Target: a YbgC/FadM family acyl-CoA thioesterase from Campylobacterales.

Target sequence: MNIRVYYEDTDAGGIVYHTKYINFCERARSDIFFNNGMMPGIGEKSGFVVRKINADFLGSAKLGDLLTVKNTLLQLKRSSAILLQEIYREKEKLFGMEIVLVYMENGRVSRIPEKFRTLFSTTEE

Starting nanobody, numbered sequentially along the chain: QLQLVESGGGLVQAGGSMRLSCAASRNDDINYMGWHRQAPGKQRELVAKILDGATFYADSVKGRFTISRDNTKNTVYLQMNSLKVEDTAVYYCAAIPKGLFERYWGQGTQVTVSS

The predicted pose of the binder on its target:
Amino acid sequence: MNIRVYYEDTDAGGIVYHTKYINFCERARSDIFFNNGMMPGIGEKSGFVVRKINADFLGSAKLGDLLTVKNTLLQLKRSSAILLQEIYREKEKLFGMEIVLVYMENGRVSRIPEKFRTLFSTTEE
Amino acid sequence: QLQLVESGGGLVQAGGSMRLSCAASRNDDINYMGWHRQAPGKQRELVAKILDGATFYADSVKGRFTISRDNTKNTVYLQMNSLKVEDTAVYYCAAIPKGLFERYWGQGTQVTVSS
Repeated sequence: MNIRVYYEDTDAGGIVYHTKYINFCERARSDIFFNNGMMPGIGEKSGFVVRKINADFLGSAKLGDLLTVKNTLLQLKRSSAILLQEIYREKEKLFGMEIVLVYMENGRVSRIPEKFRTLFSTTEE
Repeated sequence: QLQLVESGGGLVQAGGSMRLSCAASRNDDINYMGWHRQAPGKQRELVAKILDGATFYADSVKGRFTISRDNTKNTVYLQMNSLKVEDTAVYYCAAIPKGLFERYWGQGTQVTVSS
């Protein structure tokens, strides 16, 4: 997934505010579903919730930069998945995070549907 | 730092077989290991990966290639059968140690399939 940095993503100094990297990663996760004609489960009181984020802020992006978000599946359990999400400017890694996702259905932890398990298994860039 | 060493590449006739190996330099806790390849003038692409014992393959190699792992030696293998000229590429081993935000790459091994 490619993301252009615009004014709305930056602070007064033209540097991307650190929380925006997490937002860019969320867009990239959502695109896994959207690019395959799926929704992340929102319309049926089901979907993924974020349980844990562990992140490193390695470099700064600025206005006009073109960023790439890469998704890698690290673990797939019955009701949870761990993704590695990395943000690059060209070949320079600016941000990395491990994110723990848990599938919820009607307020309860539930098995990740097979279509989503297949989708996560094929999302490596 | 983790180092990955590929071996097993070379020249093979179309329809032949070849086995690649990749050994990690340390006994790190590694959740993800895989193989990528890059043909001349093309982007690097995933070939196969193994995570938590589950295996995944690119469509272009399903049924012909098999990834396997020896966890006691932190070594991953790629058995390549029914090789085609279009499988010609530099093959790279990749690994992601648990709890690190870093993918490690080997230096690559050339596989050349002749007609």

All structures and outcomes here are computed predictions, and none has been checked by experiment.

## Mutant 1: Y32R and L100T

Variant Y32R/L100T, modelled against the target, gives a predicted loss in affinity. It puts a charge in CDR1 and a small polar residue in CDR3. Neither it nor the starting design docks reliably, so contacts cannot explain the loss. The starting design remains the template, the best design so far.

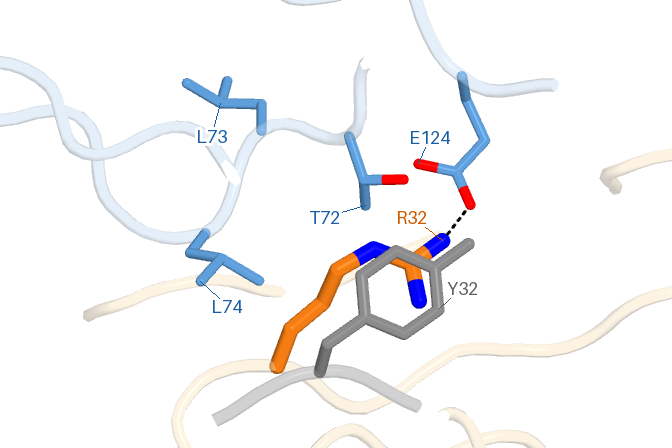
Y32R is shown near target Thr72, Leu73, Leu74 and Glu124, with the old side chain gray, the new one orange and target residues blue. Each close-up shows one of several predicted models, with close polar atoms joined by dashes; a bond that most other predictions lack is treated as absent in the text.

## Mutant 2: D52F and R103L

Swap in D52F and R103L and the nanobody is predicted to bind more weakly. Charged residues in CDR2 and CDR3 become hydrophobic, but the extra nonpolar surface yields no dependable binding mode. Both replacements are dropped.

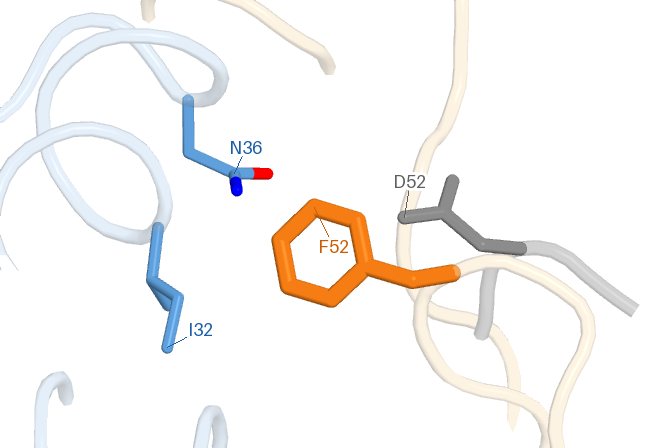
D52F is shown near target Ile32 and Asn36, with the old binder overlaid on the new pose.

## Mutant 3: L51I and R103G

The L51I/R103G variant shows poorer predicted binding. It shifts a side-chain branch in CDR2 and removes a long, positive side chain from CDR3. Placement stays uncertain, leaving the cause unknown, and the template stands.

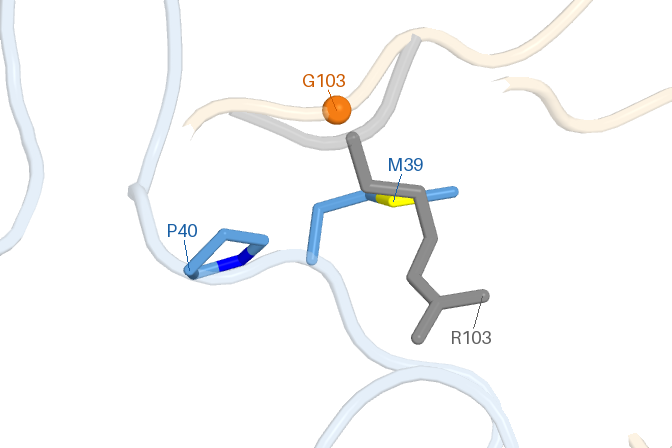
R103G is shown near target Met39 and Pro40, with the old binder overlaid on the new pose.

## Mutant 4: N31E and L100Y

Against the target, N31E/L100Y gives a computed loss in affinity. An acid in CDR1 and an aromatic ring in CDR3 leave the docking unresolved, and neither is kept.

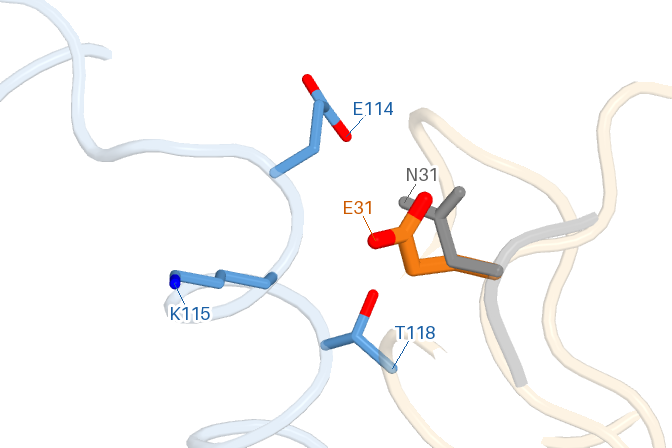
N31E is shown near target Glu114, Lys115 and Thr118, with the old binder overlaid on the new pose.

## Mutant 5: F101Y and E102T

With F101Y and E102T swapped in, the design ends up a weaker predicted binder. These CDR3 neighbours gain a ring hydroxyl and lose a charge, respectively. There are no trustworthy contacts to compare, and the template is unchanged.

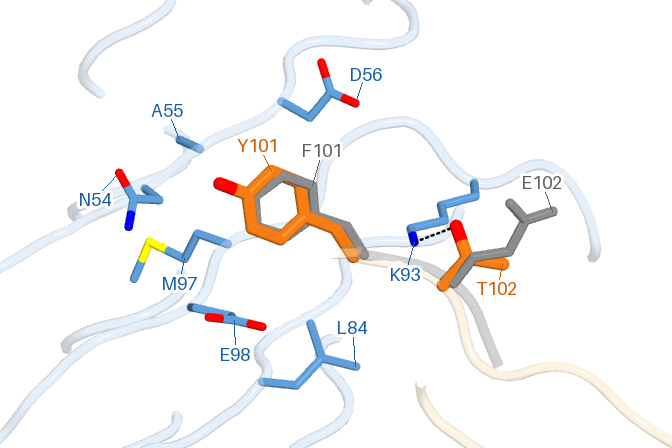
F101Y and E102T are shown with target residues including Ala55, Asp56, Leu84, Lys93 and Met97.

## Mutant 6: K49R and F56I

The K49R/F56I variant shows poorer modelled binding. CDR2 keeps its positive charge but loses an aromatic ring. With the pose still unsettled, neither replacement can be singled out, and both are discarded.

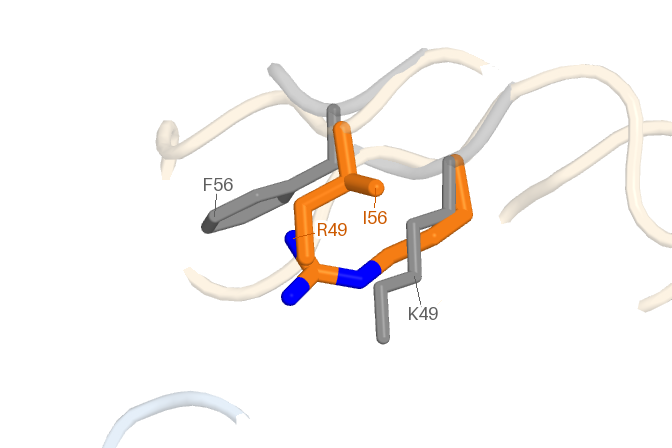
K49R and F56I are shown with the old binder overlaid on the new pose and no target residue close enough to draw.

## Mutant 7: K49H and I96N

Variant K49H/I96N comes out with a loss in predicted affinity. CDR2 trades a lysine for a mostly neutral ring, and a hydrophobic CDR3 position turns polar. No clear interface emerges to explain the result, and the starting design remains the template.

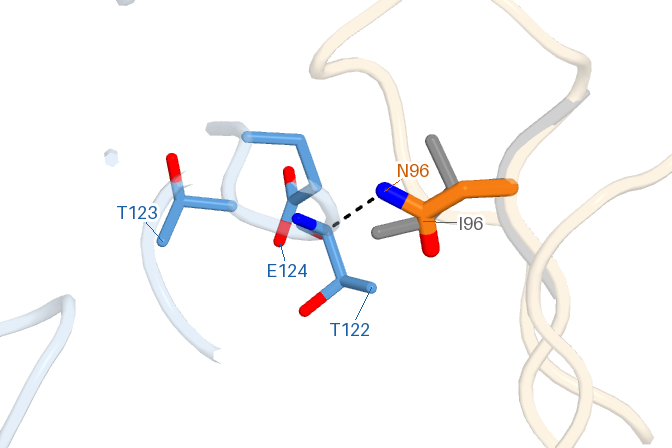
I96N is shown near target Thr122, Thr123 and Glu124, with the old binder overlaid on the new pose.

## Mutant 8: D29E and F101L

Swap in D29E and F101L and the nanobody is predicted to bind far more strongly. It now adopts a credible pose. Leu101 in CDR3 nestles against target Ala55, Asp56, Leu84, Met97 and Glu98, and its backbone hydrogen-bonds to target Lys93. Glu29 in CDR1 makes no consistent contact.

A flexible aliphatic side chain may fit this partly hydrophobic strand surface better than the rings of phenylalanine or tyrosine, although F101L is not tested alone. This mutant becomes the template.

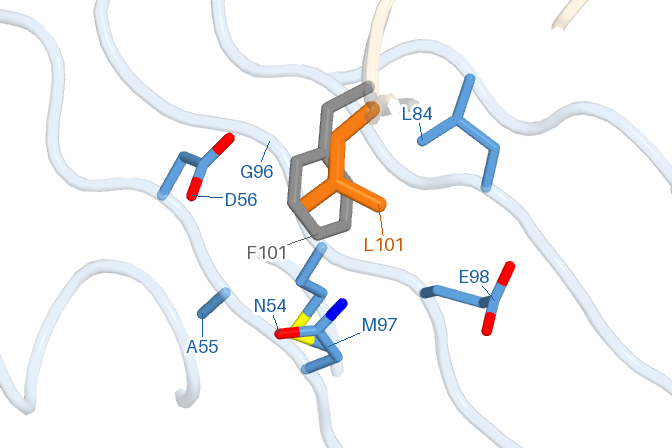
F101L is shown with target residues including Ala55, Asp56, Leu84, Met97 and Glu98.

## Mutant 9: Y32L and L51V

The Y32L/L51V variant shows far poorer predicted binding. In the template, CDR1 Tyr32 rests against target Thr72, Leu74 and Glu125 and hydrogen-bonds to that glutamate, whereas leucine only grazes the patch. In CDR2, Val51 retains leucine's contacts with target Leu73, Leu74 and Gln75. Binder His36 gains a hydrogen bond to target Glu125, while binder Leu46 loses its packing there.

Losing the tyrosine's reach and broad ring is the likelier cause. The template stays.

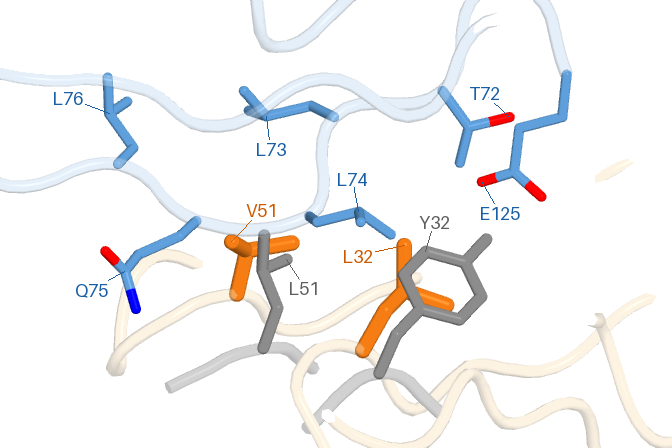
L51V and Y32L are shown with target Thr72 through Leu76 and Glu125.

## Mutant 10: N31R and Y32L

Modelled against the target, N31R/Y32L gives a large loss in affinity. The template's Asn31 only brushes target Leu74, while its CDR1 neighbour Tyr32 is well engaged. The mutant cannot be placed reliably and is dropped. The recurrence of Y32L casts suspicion on it and leaves the effect of N31R open.

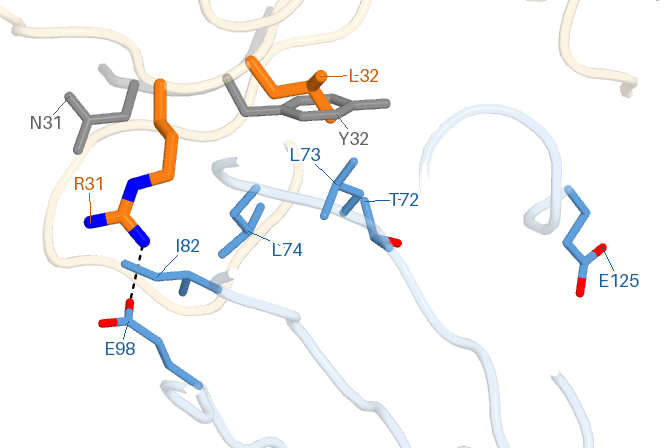
Y32L and N31R are shown with target Thr72, Leu73, Leu74, Ile82, Glu98 and Glu125.

## Mutant 11: G99P and E102T

Introduce G99P and E102T and predicted binding ends up much weaker. In the template's CDR3, Gly99 has no stable contact and Glu102 only skims target Lys93, so contacts do little to explain why the pose becomes uncertain. Proline may restrict the loop that presents Leu101, or the charge at 102 may matter. Neither replacement is kept.

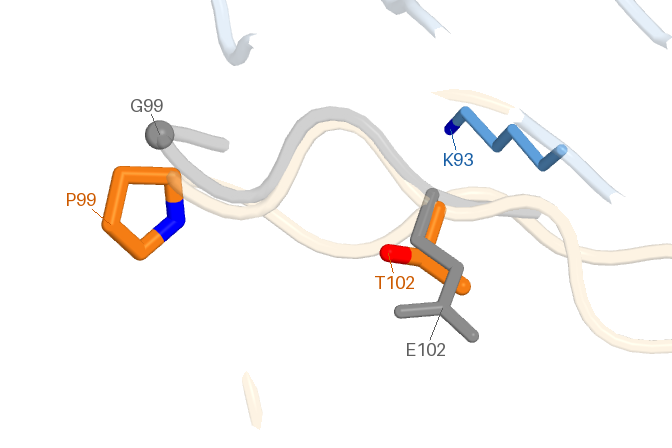
E102T and G99P are shown with target Lys93.

## Mutant 12: Y32H and R103Q

The Y32H/R103Q variant shows much poorer computed binding. The template's Arg103, in CDR3, lies against target Thr72, hydrogen-bonds to it and forms a salt bridge with target Glu125. Binder Tyr32 engages both residues too. A smaller ring and a neutral amide may weaken this shared patch, but the mutant has no reliable pose to confirm that. The template holds.

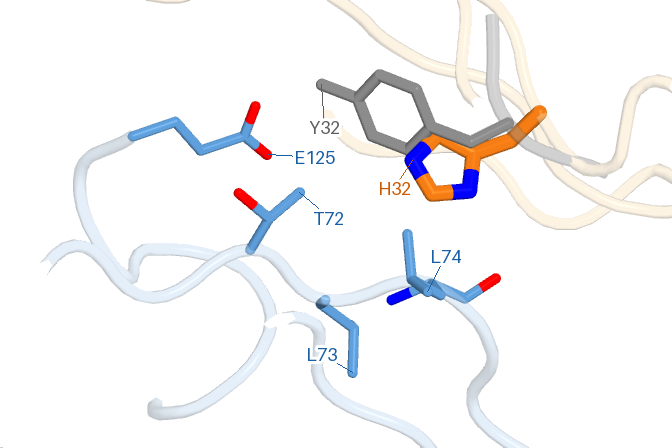
Y32H is shown near target Thr72, Leu73, Leu74 and Glu125, with the variant overlaid on the earlier design's pose.

## Mutant 13: N31R and A54I

Variant N31R/A54I gives a predicted gain in affinity. Where CDR1 Asn31 scarcely reaches target Leu74, Arg31 lies against it and forms a salt bridge with target Glu98. In CDR2, Ala54 has no lasting contact, but the larger Ile54 meets target Leu76. Binder Phe56 shifts from target Leu76 to Thr122, and binder Tyr32 loses its packing against target Leu74.

Both longer side chains plausibly help by covering exposed leucines, and their shares cannot be separated. Both enter the template.

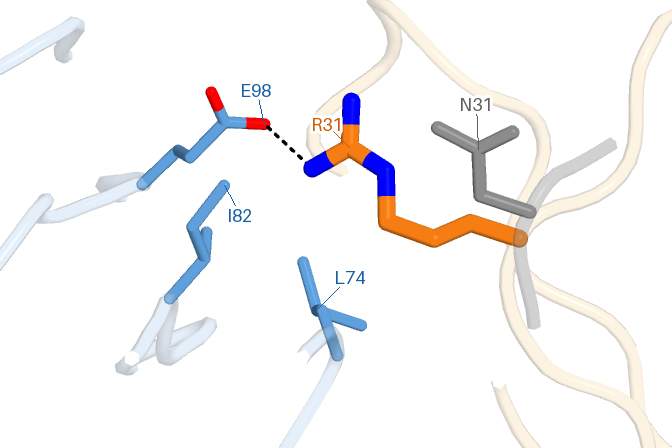
N31R is shown with target Leu74, Ile82 and Glu98.

## Mutant 14: R31K and F56R

Swap in R31K and F56R and the design is expected to bind far more weakly. The template has Arg31 on target Leu74 and Glu98, and Phe56 on target Thr122, but the mutant's placement is unresolved. Lysine preserves the CDR1 charge, so putting a charge in place of the CDR2 ring may be the more disruptive change. Both are discarded.

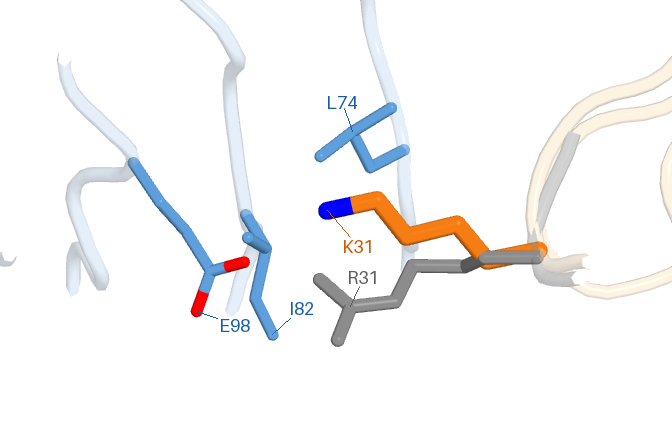
R31K is shown near target Leu74, Ile82 and Glu98, with the variant overlaid on the earlier design's pose.

## Mutant 15: L51V and L100S

The L51V/L100S variant shows better predicted binding. CDR2 Val51 touches target Leu73 and Leu74 just as leucine does, and neither residue at CDR3 position 100 holds a contact. The differences lie nearby: binder Asp52 gains packing against target Gln75 and a hydrogen bond to the backbone of target Leu76. Binder Glu102 also approaches target Asp56, a potentially repulsive pairing.

The shorter valine may let CDR2 settle closer, though serine could also contribute. This mutant becomes the template.

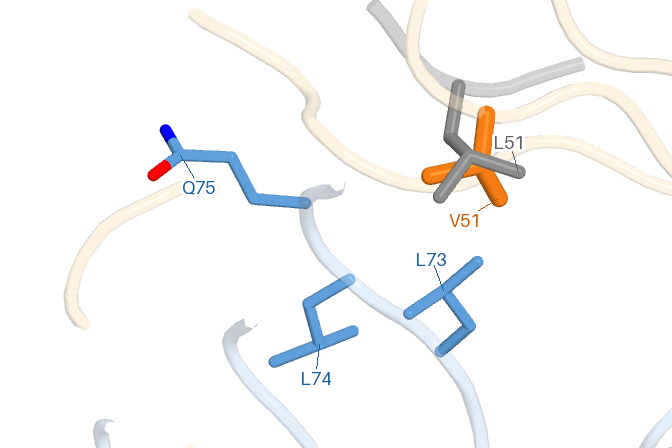
L51V is shown with target Leu73, Leu74 and Gln75.

## Mutant 16: R31Y and D52G

Against the target, R31Y/D52G gives essentially no change in predicted affinity. CDR1 Tyr31 keeps contact with target Leu74 and adds Ile82, but lacks arginine's salt bridge to Glu98. CDR2 Gly52 gives up aspartate's contacts with target Gln75 and Leu76 and its salt bridge to Lys77.

Meanwhile, binder Ile96 gains contact with target Thr72 and Leu84, the backbone of binder Gly99 hydrogen-bonds to target Glu98, and binder Glu102 no longer crowds target Asp56. Gains and losses appear to cancel, and the template is retained.

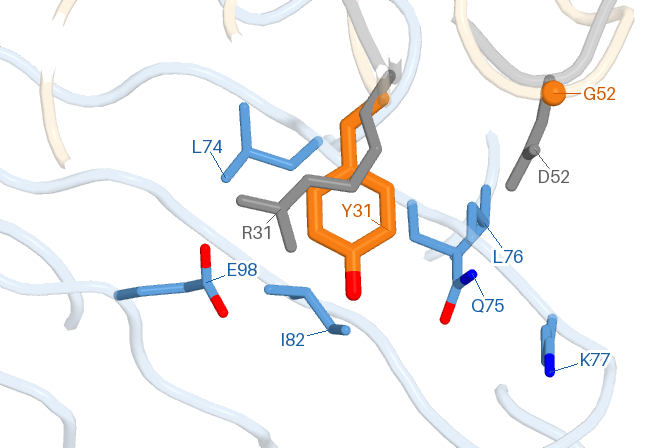
R31Y and D52G are shown with target Leu74 through Lys77, Ile82 and Glu98.

## What the predictions favor

The best design overall is mutant 15, carrying D29E, N31R, L51V, A54I, L100S and F101L. It is predicted to bind far better than the start, with moderate confidence in the interface.

Final sequence: QLQLVESGGGLVQAGGSMRLSCAASRNDEIRYMGWHRQAPGKQRELVAKIVDGITFYADSVKGRFTISRDNTKNTVYLQMNSLKVEDTAVYYCAAIPKGSLERYWGQGTQVTVSS

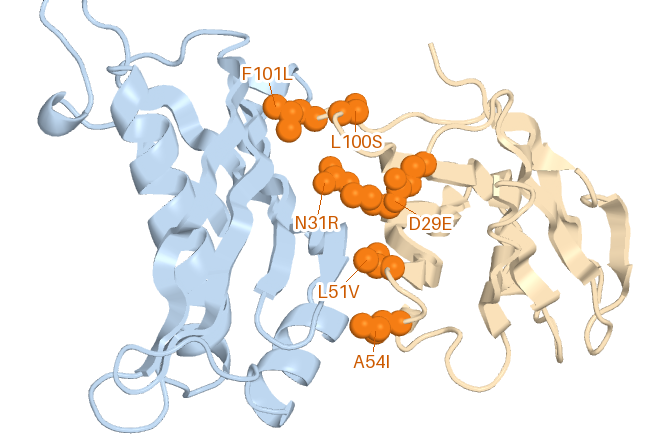
The final complex is shown with the target pale blue, the binder pale orange and side chains that differ from the start as orange spheres.

The predictions favor hydrophobic cover over the target's strands, bordered by complementary charges. Because every mutant pairs replacements, preferences at single positions remain inferences.

In CDR3, they favor leucine at 101 against target Ala55, Leu84 and Met97, with binder Ile96 on target Leu74. Alongside, binder Glu102 pairs with target Lys93, and binder Arg103 engages target Thr72 and Glu86.

In CDR1, they favor tyrosine at 32 against target Thr72 and a large side chain at 31 over target Leu74. Arginine serves at 31, and tyrosine is comparable when paired with D52G.

In CDR2, they favor valine at 51 on target Leu73 and Leu74, isoleucine at 54 on Leu76, and phenylalanine at 56 on Thr122. Binder Lys49 hydrogen-bonds to the backbone of target Thr123, while the contacts of binder Asp52 appear replaceable.

The replacements to avoid, seen only in mutants with weaker predicted binding, are those that remove binder Tyr32, Lys49, Phe56, Ile96, Glu102 or Arg103, or that put proline at 99 or tyrosine at 101.